# Shaping an antibody around an arginine-rich site

An arginine projects from a helix of a DUF4224 domain-containing protein from Pseudomonadota into a cluster of antibody tyrosines. Around it on the target lie more basic side chains, a glutamate, and a short strand leading into a glycine-containing turn. Here we follow an antibody Fv as its sequence changes against this site. All structures and binding effects described are computed, and none has been measured.

Target sequence: MFLTEEEVAELTGYKRARDQVRWLERERFGFVIDGNGRPKVLREVVLARLGSVSSKRKEPQLRLA

Starting Fv: VH: QVQLVQSGAEVKKPGASVKVSCKASGYTFTDHYMHWVRQAPGQGLEWIGYISPEYGTPYYNQKFKNRVTMTRDTSTSTAYMELSRLRSEDTAVYYCARAEVDEETLSEYFDIWGQGTTLTVSS VL: DIQMTQSPSSLSASVGDRVTITCKASQSLSTGGNNYLNWYQQKPGKAPKLLIYAASSLQSGVPSRFSGSGSGTDFTLTISPVQAEDFATYYCQQEESLPYTFGAGTKLELK

Here is the predicted structure of the unmutated complex.
Amino acid sequence: MFLTEEEVAELTGYKRARDQVRWLERERFGFVIDGNGRPKVLREVVLARLGSVSSKRKEPQLRLA
Amino acid sequence: QVQLVQSGAEVKKPGASVKVSCKASGYTFTDHYMHWVRQAPGQGLEWIGYISPEYGTPYYNQKFKNRVTMTRDTSTSTAYMELSRLRSEDTAVYYCARAEVDEETLSEYFDIWGQGTTLTVSS
Amino acid sequence: DIQMTQSPSSLSASVGDRVTITCKASQSLSTGGNNYLNWYQQKPGKAPKLLIYAASSLQSGVPSRFSGSGSGTDFTLTISPVQAEDFATYYCQQEESLPYTFGAGTKLELK
Repeated sequence: MFLTEEEVAELTGYKRARDQVRWLERERFGFVIDGNGRPKVLREVVLARLGSVSSKRKEPQLRLA
Repeated sequence: QVQLVQSGAEVKKPGASVKVSCKASGYTFTDHYMHWVRQAPGQGLEWIGYISPEYGTPYYNQKFKNRVTMTRDTSTSTAYMELSRLRSEDTAVYYCARAEVDEETLSEYFDIWGQGTTLTVSS
Repeated sequence: DIQMTQSPSSLSASVGDRVTITCKASQSLSTGGNNYLNWYQQKPGKAPKLLIYAASSLQSGVPSRFSGSGSGTDFTLTISPVQAEDFATYYCQQEESLPYTFGAGTKLELK
């Protein structure tokens, strides 16, 4: 099941789809881009990253030049 | 310094394919999205799509989705655009362009452009 | 897709003039307090060159006689005073949403 548009905005902190995509890539989330240019993120991908596995949370290290 | 150097002019017949290369130098190739833009003779600019060089994932303008393929080779810092099933209306100059993102405004803009590759499609 | 309407399609000016080029989007280009509109200059036989990003931010190395303004759907590029090297075609480009789209261009010619 994909996150809603509102949930993607909450996760990423951005309203514009292009910013959401760049954020998701920088933060190394798995996602796809739909035919309207909007990121589609599986709920299970978010859950795995944020707490379903006892591993260190990885801080973002990507830089936009 | 920072530059994008494209492959040379091409002359093709309708129905053929073309593959244009864009070699980047002077910067870290994987840090910037690469976009492709074309311009038919005497016309304006038309955006074709982009590729993430780090991840290799493209996004295409739906106008071209079934005919365009964008790839890259990170070991040679080169982006490629292939256009298939060519038509006379594909006659244009094709540009690669590096995208920069301003951290303050979040604006994405094309700060470095290749010199252009002229494609002529004629019977 | 967001349609970009530029006006005029061409204009003639003399060196020293003030010229204004407008760009209108079919949808707002303003999201989160940012304006997703860029301006490019193109001379014959050359690739486009970035002038203005974020509607009003001047790119490094671009003379201050170029300025941009606007928000929402209406944007303006002003050149004052026009110099000999400014005779070229000018394009606005939106990057609010994919696919990115350009205006049809405004050709600035020497009167």

Binder residues are marked HC for heavy chain or LC for light chain, and unmarked residues belong to the target. Numbering runs sequentially along each chain. Each mutant is built on the running best and compared with it.

## Arg16, Arg18 and Arg22

Once HC Y50R is in the sequence, predicted affinity is lower. HC Tyr50, in CDR-H2, lies against Arg18, the arginine among the tyrosines. The mutant cannot be placed reliably on the target, so its contacts are unknown, but trading an aromatic ring for a positive charge beside Arg18 probably introduces repulsion. The starting design remains the running best.

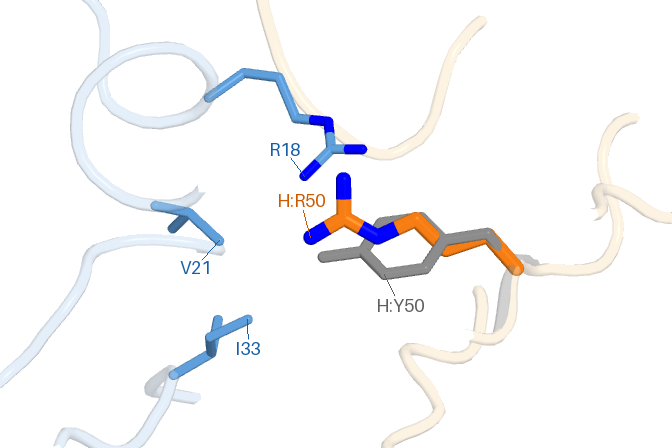
HC Y50R overlaid on the earlier pose near Arg18, Val21 and Ile33, with the old side chain gray, the new one orange and target residues blue. These views use one predicted model apiece and draw its polar contacts as dashes; the text counts only contacts that most of the models share.

The mutant combining HC D31Y, Y55G, L106V and E108K also has lower predicted affinity than the running best. Beforehand, HC Asp31 makes no lasting contact, HC Tyr55 rests on Glu25, and HC Leu106 touches Tyr14 and Asp19 while its backbone hydrogen-bonds to Arg16 and Arg22. HC Glu108 forms salt bridges with Arg18 and Arg22, making its charge reversal a natural suspect. With no dependable structure and several substitutions together, the cause stays open, and all are dropped.

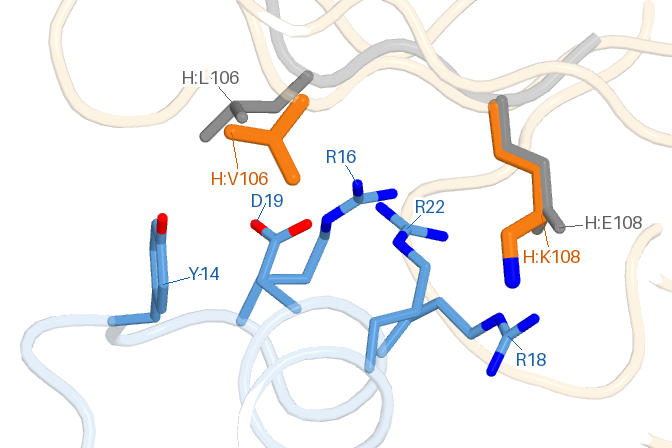
HC L106V and E108K overlaid on the earlier pose near Tyr14, Arg16, Arg18, Asp19 and Arg22.

The LC E95W mutant is predicted to lose affinity. LC Glu95, in CDR-L3, holds Arg16 through a salt bridge and a backbone hydrogen bond. Where the tryptophan would sit is uncertain, but it cannot supply the negative charge and may be too bulky. The glutamate stays.

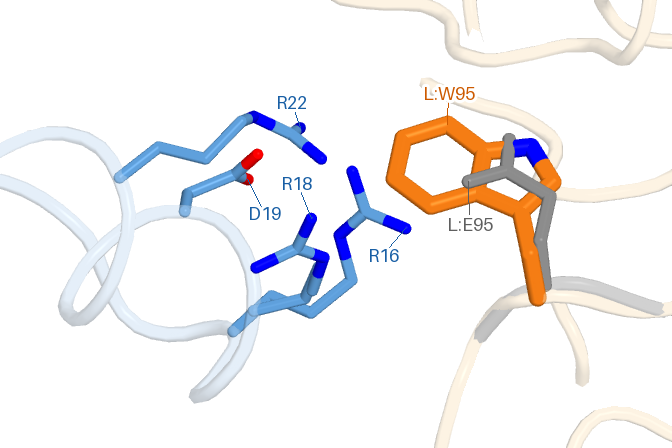
LC E95W overlaid on the earlier pose near Arg16, Arg18, Asp19 and Arg22.

As long as HC P58T and E103D are included with LC E96N and L98D, the binder is expected to outbind the running best. In CDR-L3, LC Leu98 only grazes Asn36 and Gly37, whereas LC Asp98 sits against Arg18, a plausible home for an acid. LC Asn96 keeps just a trace of the glutamate's contact with Arg16. HC Thr58 now brushes Ile33, and HC Asp103 gives up a faint contact with Leu64.

Elsewhere, HC Tyr59 gains contact with Gly35 and Asn36, and LC Thr31 with Lys15, while Arg22 loses its packing with HC Val101 and its hydrogen bond to the HC Leu106 backbone. No single substitution can claim the gain, and all four enter the running best.

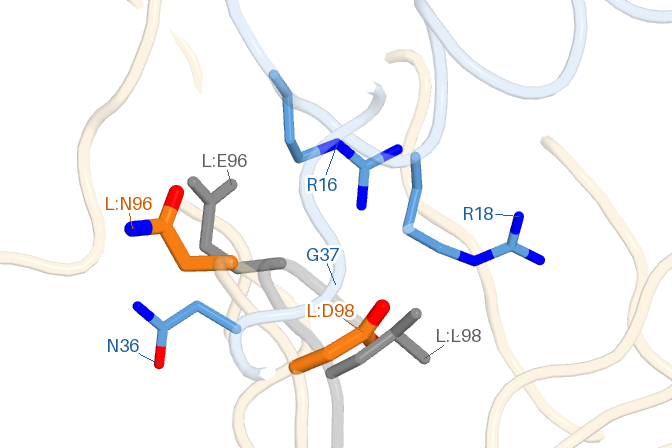
LC L98D and E96N with Arg16, Arg18, Asn36 and Gly37.

## Along the helix and its flanks

With HC T57R and LC Y36E in place, predicted binding falls sharply. HC Thr57, in CDR-H2, hydrogen-bonds to Glu25 and touches Phe31, while LC Tyr36, in CDR-L1, lies against Arg16. Both new charges look complementary to their neighbors, yet no reliable complex emerges. Opposite charge may be a poor replacement for a close fit, though the two effects cannot be separated. Neither substitution is kept.

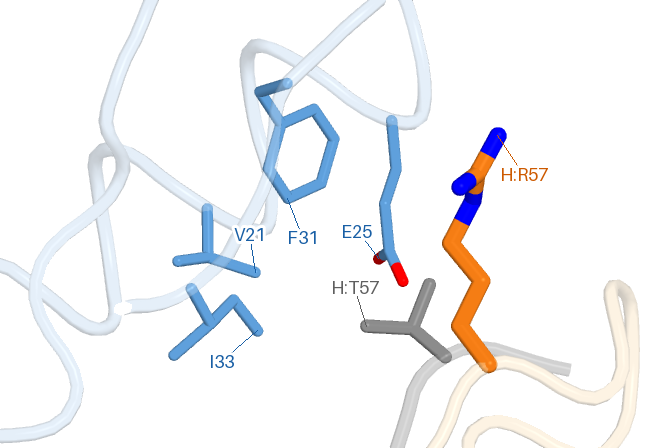
HC T57R overlaid on the earlier pose near Val21, Glu25, Phe31 and Ile33.

Once HC E108Q is introduced alone, computed affinity is far lower. Glutamine has nearly the shape of this CDR-H3 glutamate but lacks the charge that pairs with Arg18 and Arg22. Although the mutant's contacts are unresolved, such a large loss from so small a change suggests that the salt bridges matter greatly. HC Glu108 stays.

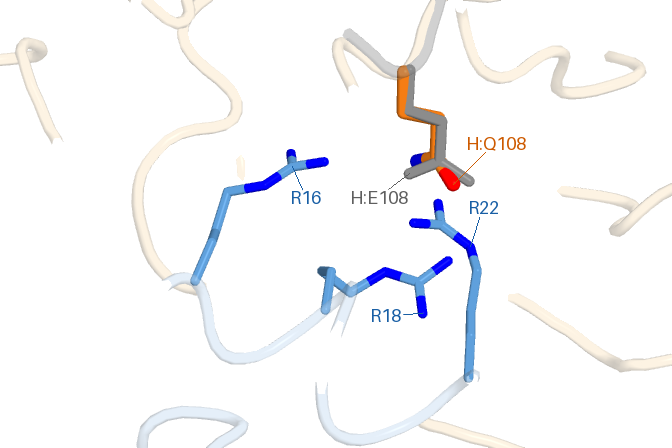
HC E108Q overlaid on the earlier pose near Arg16, Arg18 and Arg22.

The LC Y36W mutant loses a great deal of predicted affinity and is set aside. Tryptophan can stack against arginine, so it might seem a fair replacement for the tyrosine beside Arg16. The modelled complex is too uncertain to show what happens, but the larger ring may not fit.

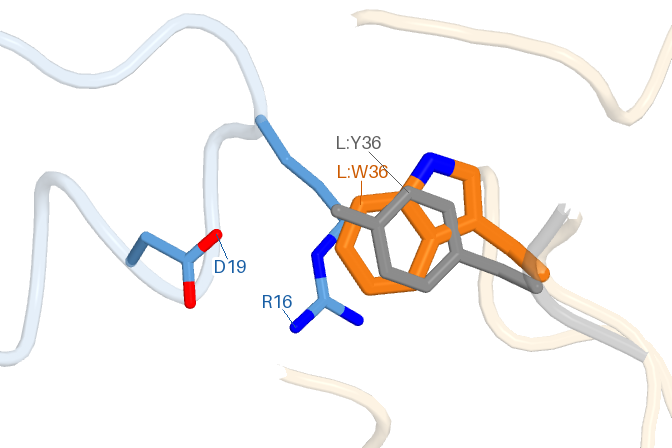
LC Y36W overlaid on the earlier pose near Arg16 and Asp19.

Carrying HC H35Q, Y59S and L106Y along with LC Y36W, the binder is expected to underperform the running best by a wide margin. In the running best, HC His35 brushes Arg18, and HC Leu106 touches Tyr14 and bonds to Arg16 through its backbone. HC Tyr59 covers Ile33, Gly35, Asn36 and Gly37 and hydrogen-bonds to the Gly35 backbone. The new contacts cannot be assigned. Since LC Y36W causes a large drop alone, this discarded mutant says little about the other substitutions.

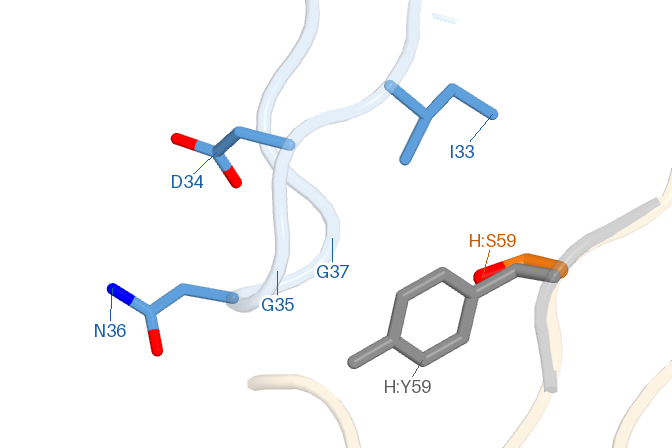
HC Y59S overlaid on the earlier pose beside Ile33 through Gly37.

## The Lys15 loop and Glu25

With LC G32D in place, predicted binding rises. The CDR-L1 glycine hardly reaches Lys15, whereas the aspartate rests against it and hydrogen-bonds to its backbone. It also comes near the like-charged Asp19, but the added contact appears to outweigh any repulsion. LC Asp32 joins the running best.

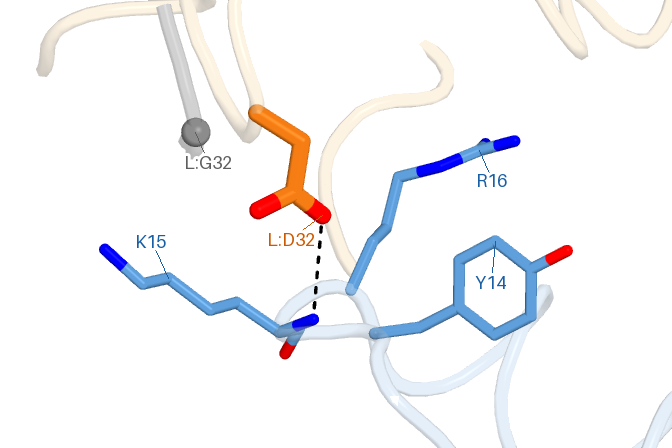
LC G32D with Tyr14, Lys15 and Arg16.

Once HC Y33V and Y55F are in the sequence, modelled affinity is far lower. HC Tyr33, in CDR-H1, spans Arg18, Arg22 and Glu25 and hydrogen-bonds to that glutamate, while the short valine holds no steady contact. HC Leu106 also loses touch with Asp19. HC Phe55 still rests on Glu25 as the tyrosine does, so HC Y33V looks the likelier cause. The pair is dropped.

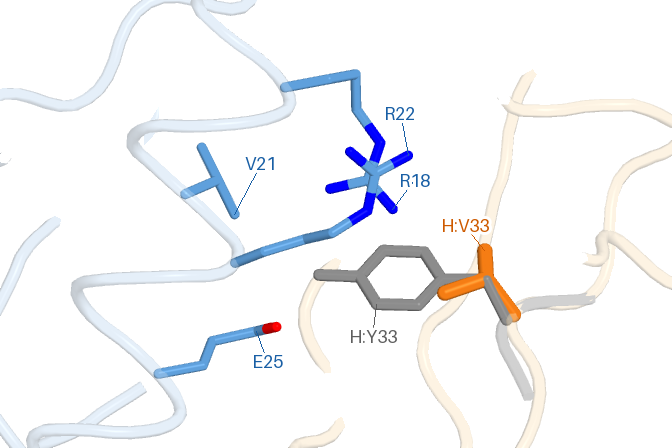
HC Y33V with Arg18, Val21, Arg22 and Glu25.

For HC T58I with LC D32W, predicted affinity is far below that of the running best. HC Ile58 skims Ile33 just as the threonine does. LC Trp32 spreads over Gly13, Tyr14 and Lys15 but lacks the hydrogen bond to the Lys15 backbone, and HC Leu106 again loses Asp19. Broader packing may not repay a lost polar contact, although either substitution could contribute. Neither is kept.

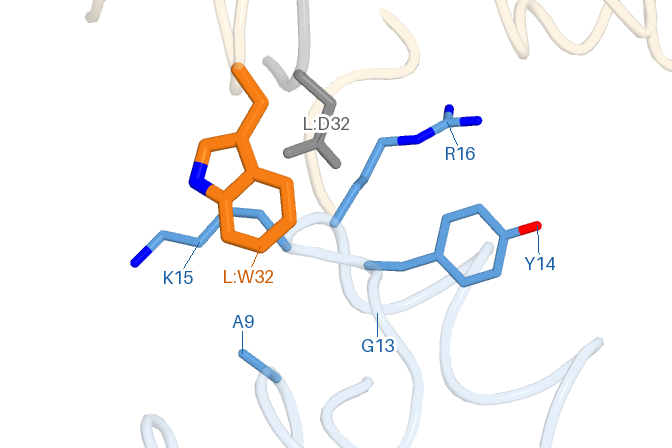
LC D32W with Ala9, Gly13, Tyr14, Lys15 and Arg16.

## The rim around CDR-L3 and CDR-H2

The LC D98S mutant roughly keeps its predicted affinity. Serine leaves Arg18 and lightly touches Asn36 and Gly37. LC Tyr100 also stops packing against Arg18, while the HC Leu106 backbone regains its hydrogen bond to Arg22. These shifts may offset each other. LC Asp98 is retained, though its charge appears dispensable here.

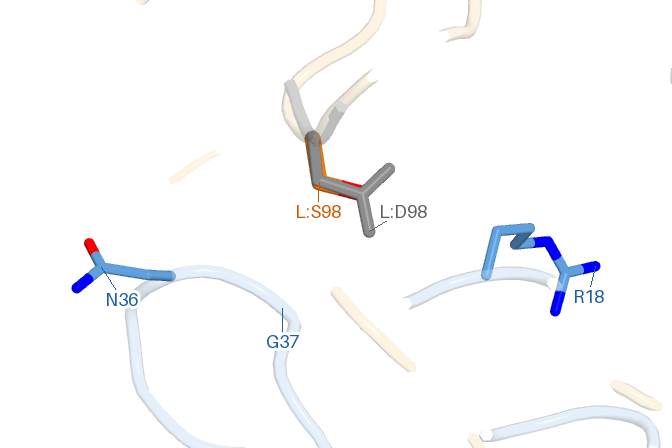
LC D98S with Arg18, Asn36 and Gly37.

As long as HC Y55F and Y109L are both included, the binder is predicted to outbind the running best. HC Phe55 preserves the packing on Glu25 without a hydroxyl, and HC position 109, in CDR-H3, has no lasting target contact before or after. The HC Leu106 backbone bond to Arg22 returns, perhaps through a small adjustment of the loop, but the contacts do not reveal which substitution helps. Both are carried forward, and the result strengthens the earlier case against HC Y33V.

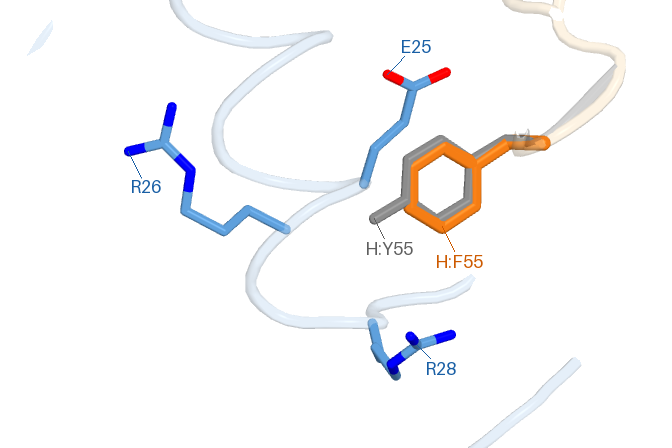
HC Y55F with Glu25, Arg26 and Arg28.

With LC S97D in place, computed binding stays about level. Neither side chain at this CDR-L3 position engages the target, which suggests that extra negative charge does little without a partner nearby. The serine stays.

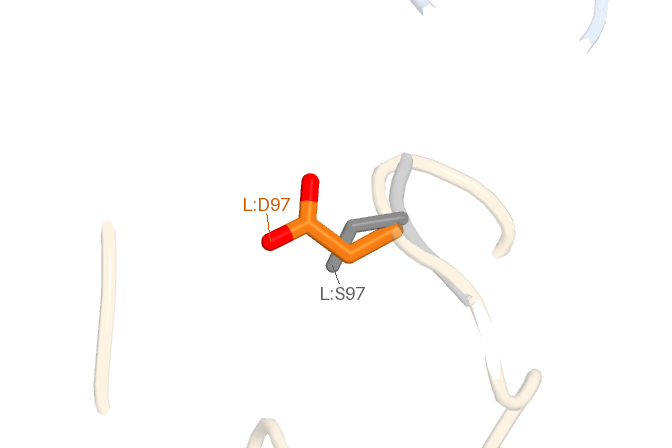
LC S97D, with no target residue close enough to draw.

## Aromatic contacts from helix to turn

Once HC Y33L and F55L are in the sequence, predicted affinity is far lower. They remove the ring that lies across Arg18 and Arg22, its hydrogen bond to Glu25, and the ring packed on Glu25. No trustworthy structure results. Leucine offers neither a flat aromatic face nor a hydroxyl, which may explain the loss, and both substitutions are discarded.

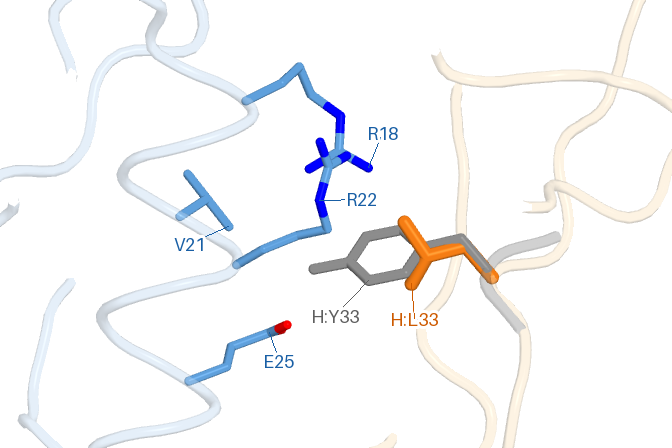
HC Y33L overlaid on the earlier pose near Arg18, Val21, Arg22 and Glu25.

For HC Y59F with HC L106K, predicted affinity is similar to that of the running best. HC Phe59 still covers Ile33 and Gly35 through Gly37, though the hydrogen bond to Gly35 is gone. HC Lys106 reproduces the leucine's packing on Tyr14 and Asp19 and its backbone bonds to Arg16 and Arg22. This continuity probably explains the tolerance, and the running best is unchanged.

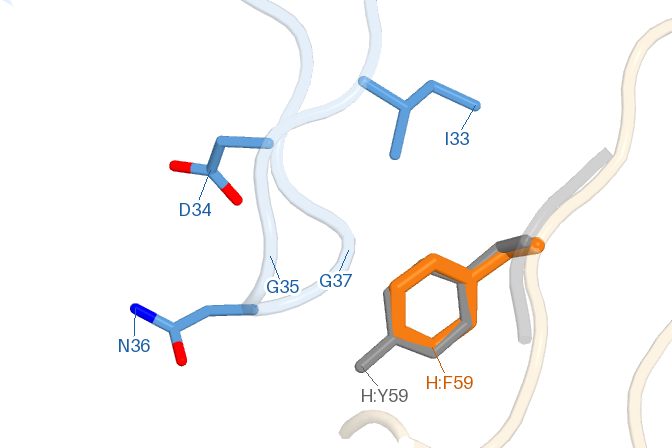
HC Y59F beside Ile33 through Gly37.

## The whole interface

The overall best design carries HC Y55F, P58T, E103D and Y109L with LC G32D, E96N and L98D. It is predicted to bind far better than the start, with moderate confidence in the modelled interface.

Final Fv: VH: QVQLVQSGAEVKKPGASVKVSCKASGYTFTDHYMHWVRQAPGQGLEWIGYISPEFGTTYYNQKFKNRVTMTRDTSTSTAYMELSRLRSEDTAVYYCARAEVDDETLSELFDIWGQGTTLTVSS VL: DIQMTQSPSSLSASVGDRVTITCKASQSLSTDGNNYLNWYQQKPGKAPKLLIYAASSLQSGVPSRFSGSGSGTDFTLTISPVQAEDFATYYCQQENSDPYTFGAGTKLELK

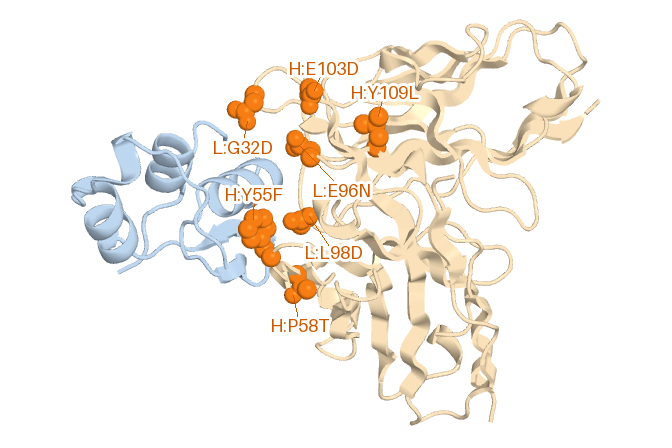
The final complex, with the target pale blue, the binder pale orange and side chains that differ from the start as orange spheres.

The predictions favor a binder that meets the target's arginines with well-placed acids and aromatic rings. The acids are HC Glu108, facing Arg18 and Arg22, and LC Glu95, facing Arg16. The rings are HC Tyr50 on Arg18, LC Tyr36 on Arg16 and, judging from paired substitutions, HC Tyr33 across the helix.

Around that core, they favor aspartate at LC 32 to reach the Lys15 backbone. Phenylalanine or tyrosine appears to serve at HC 55 and HC 59, and leucine or lysine at HC 106, where the hydrogen bonds come from the backbone. They disfavor removing the core's negative charges, putting a positive charge beside Arg18, and replacing the central tyrosines with smaller aliphatic residues or, at LC 36, a bulkier ring.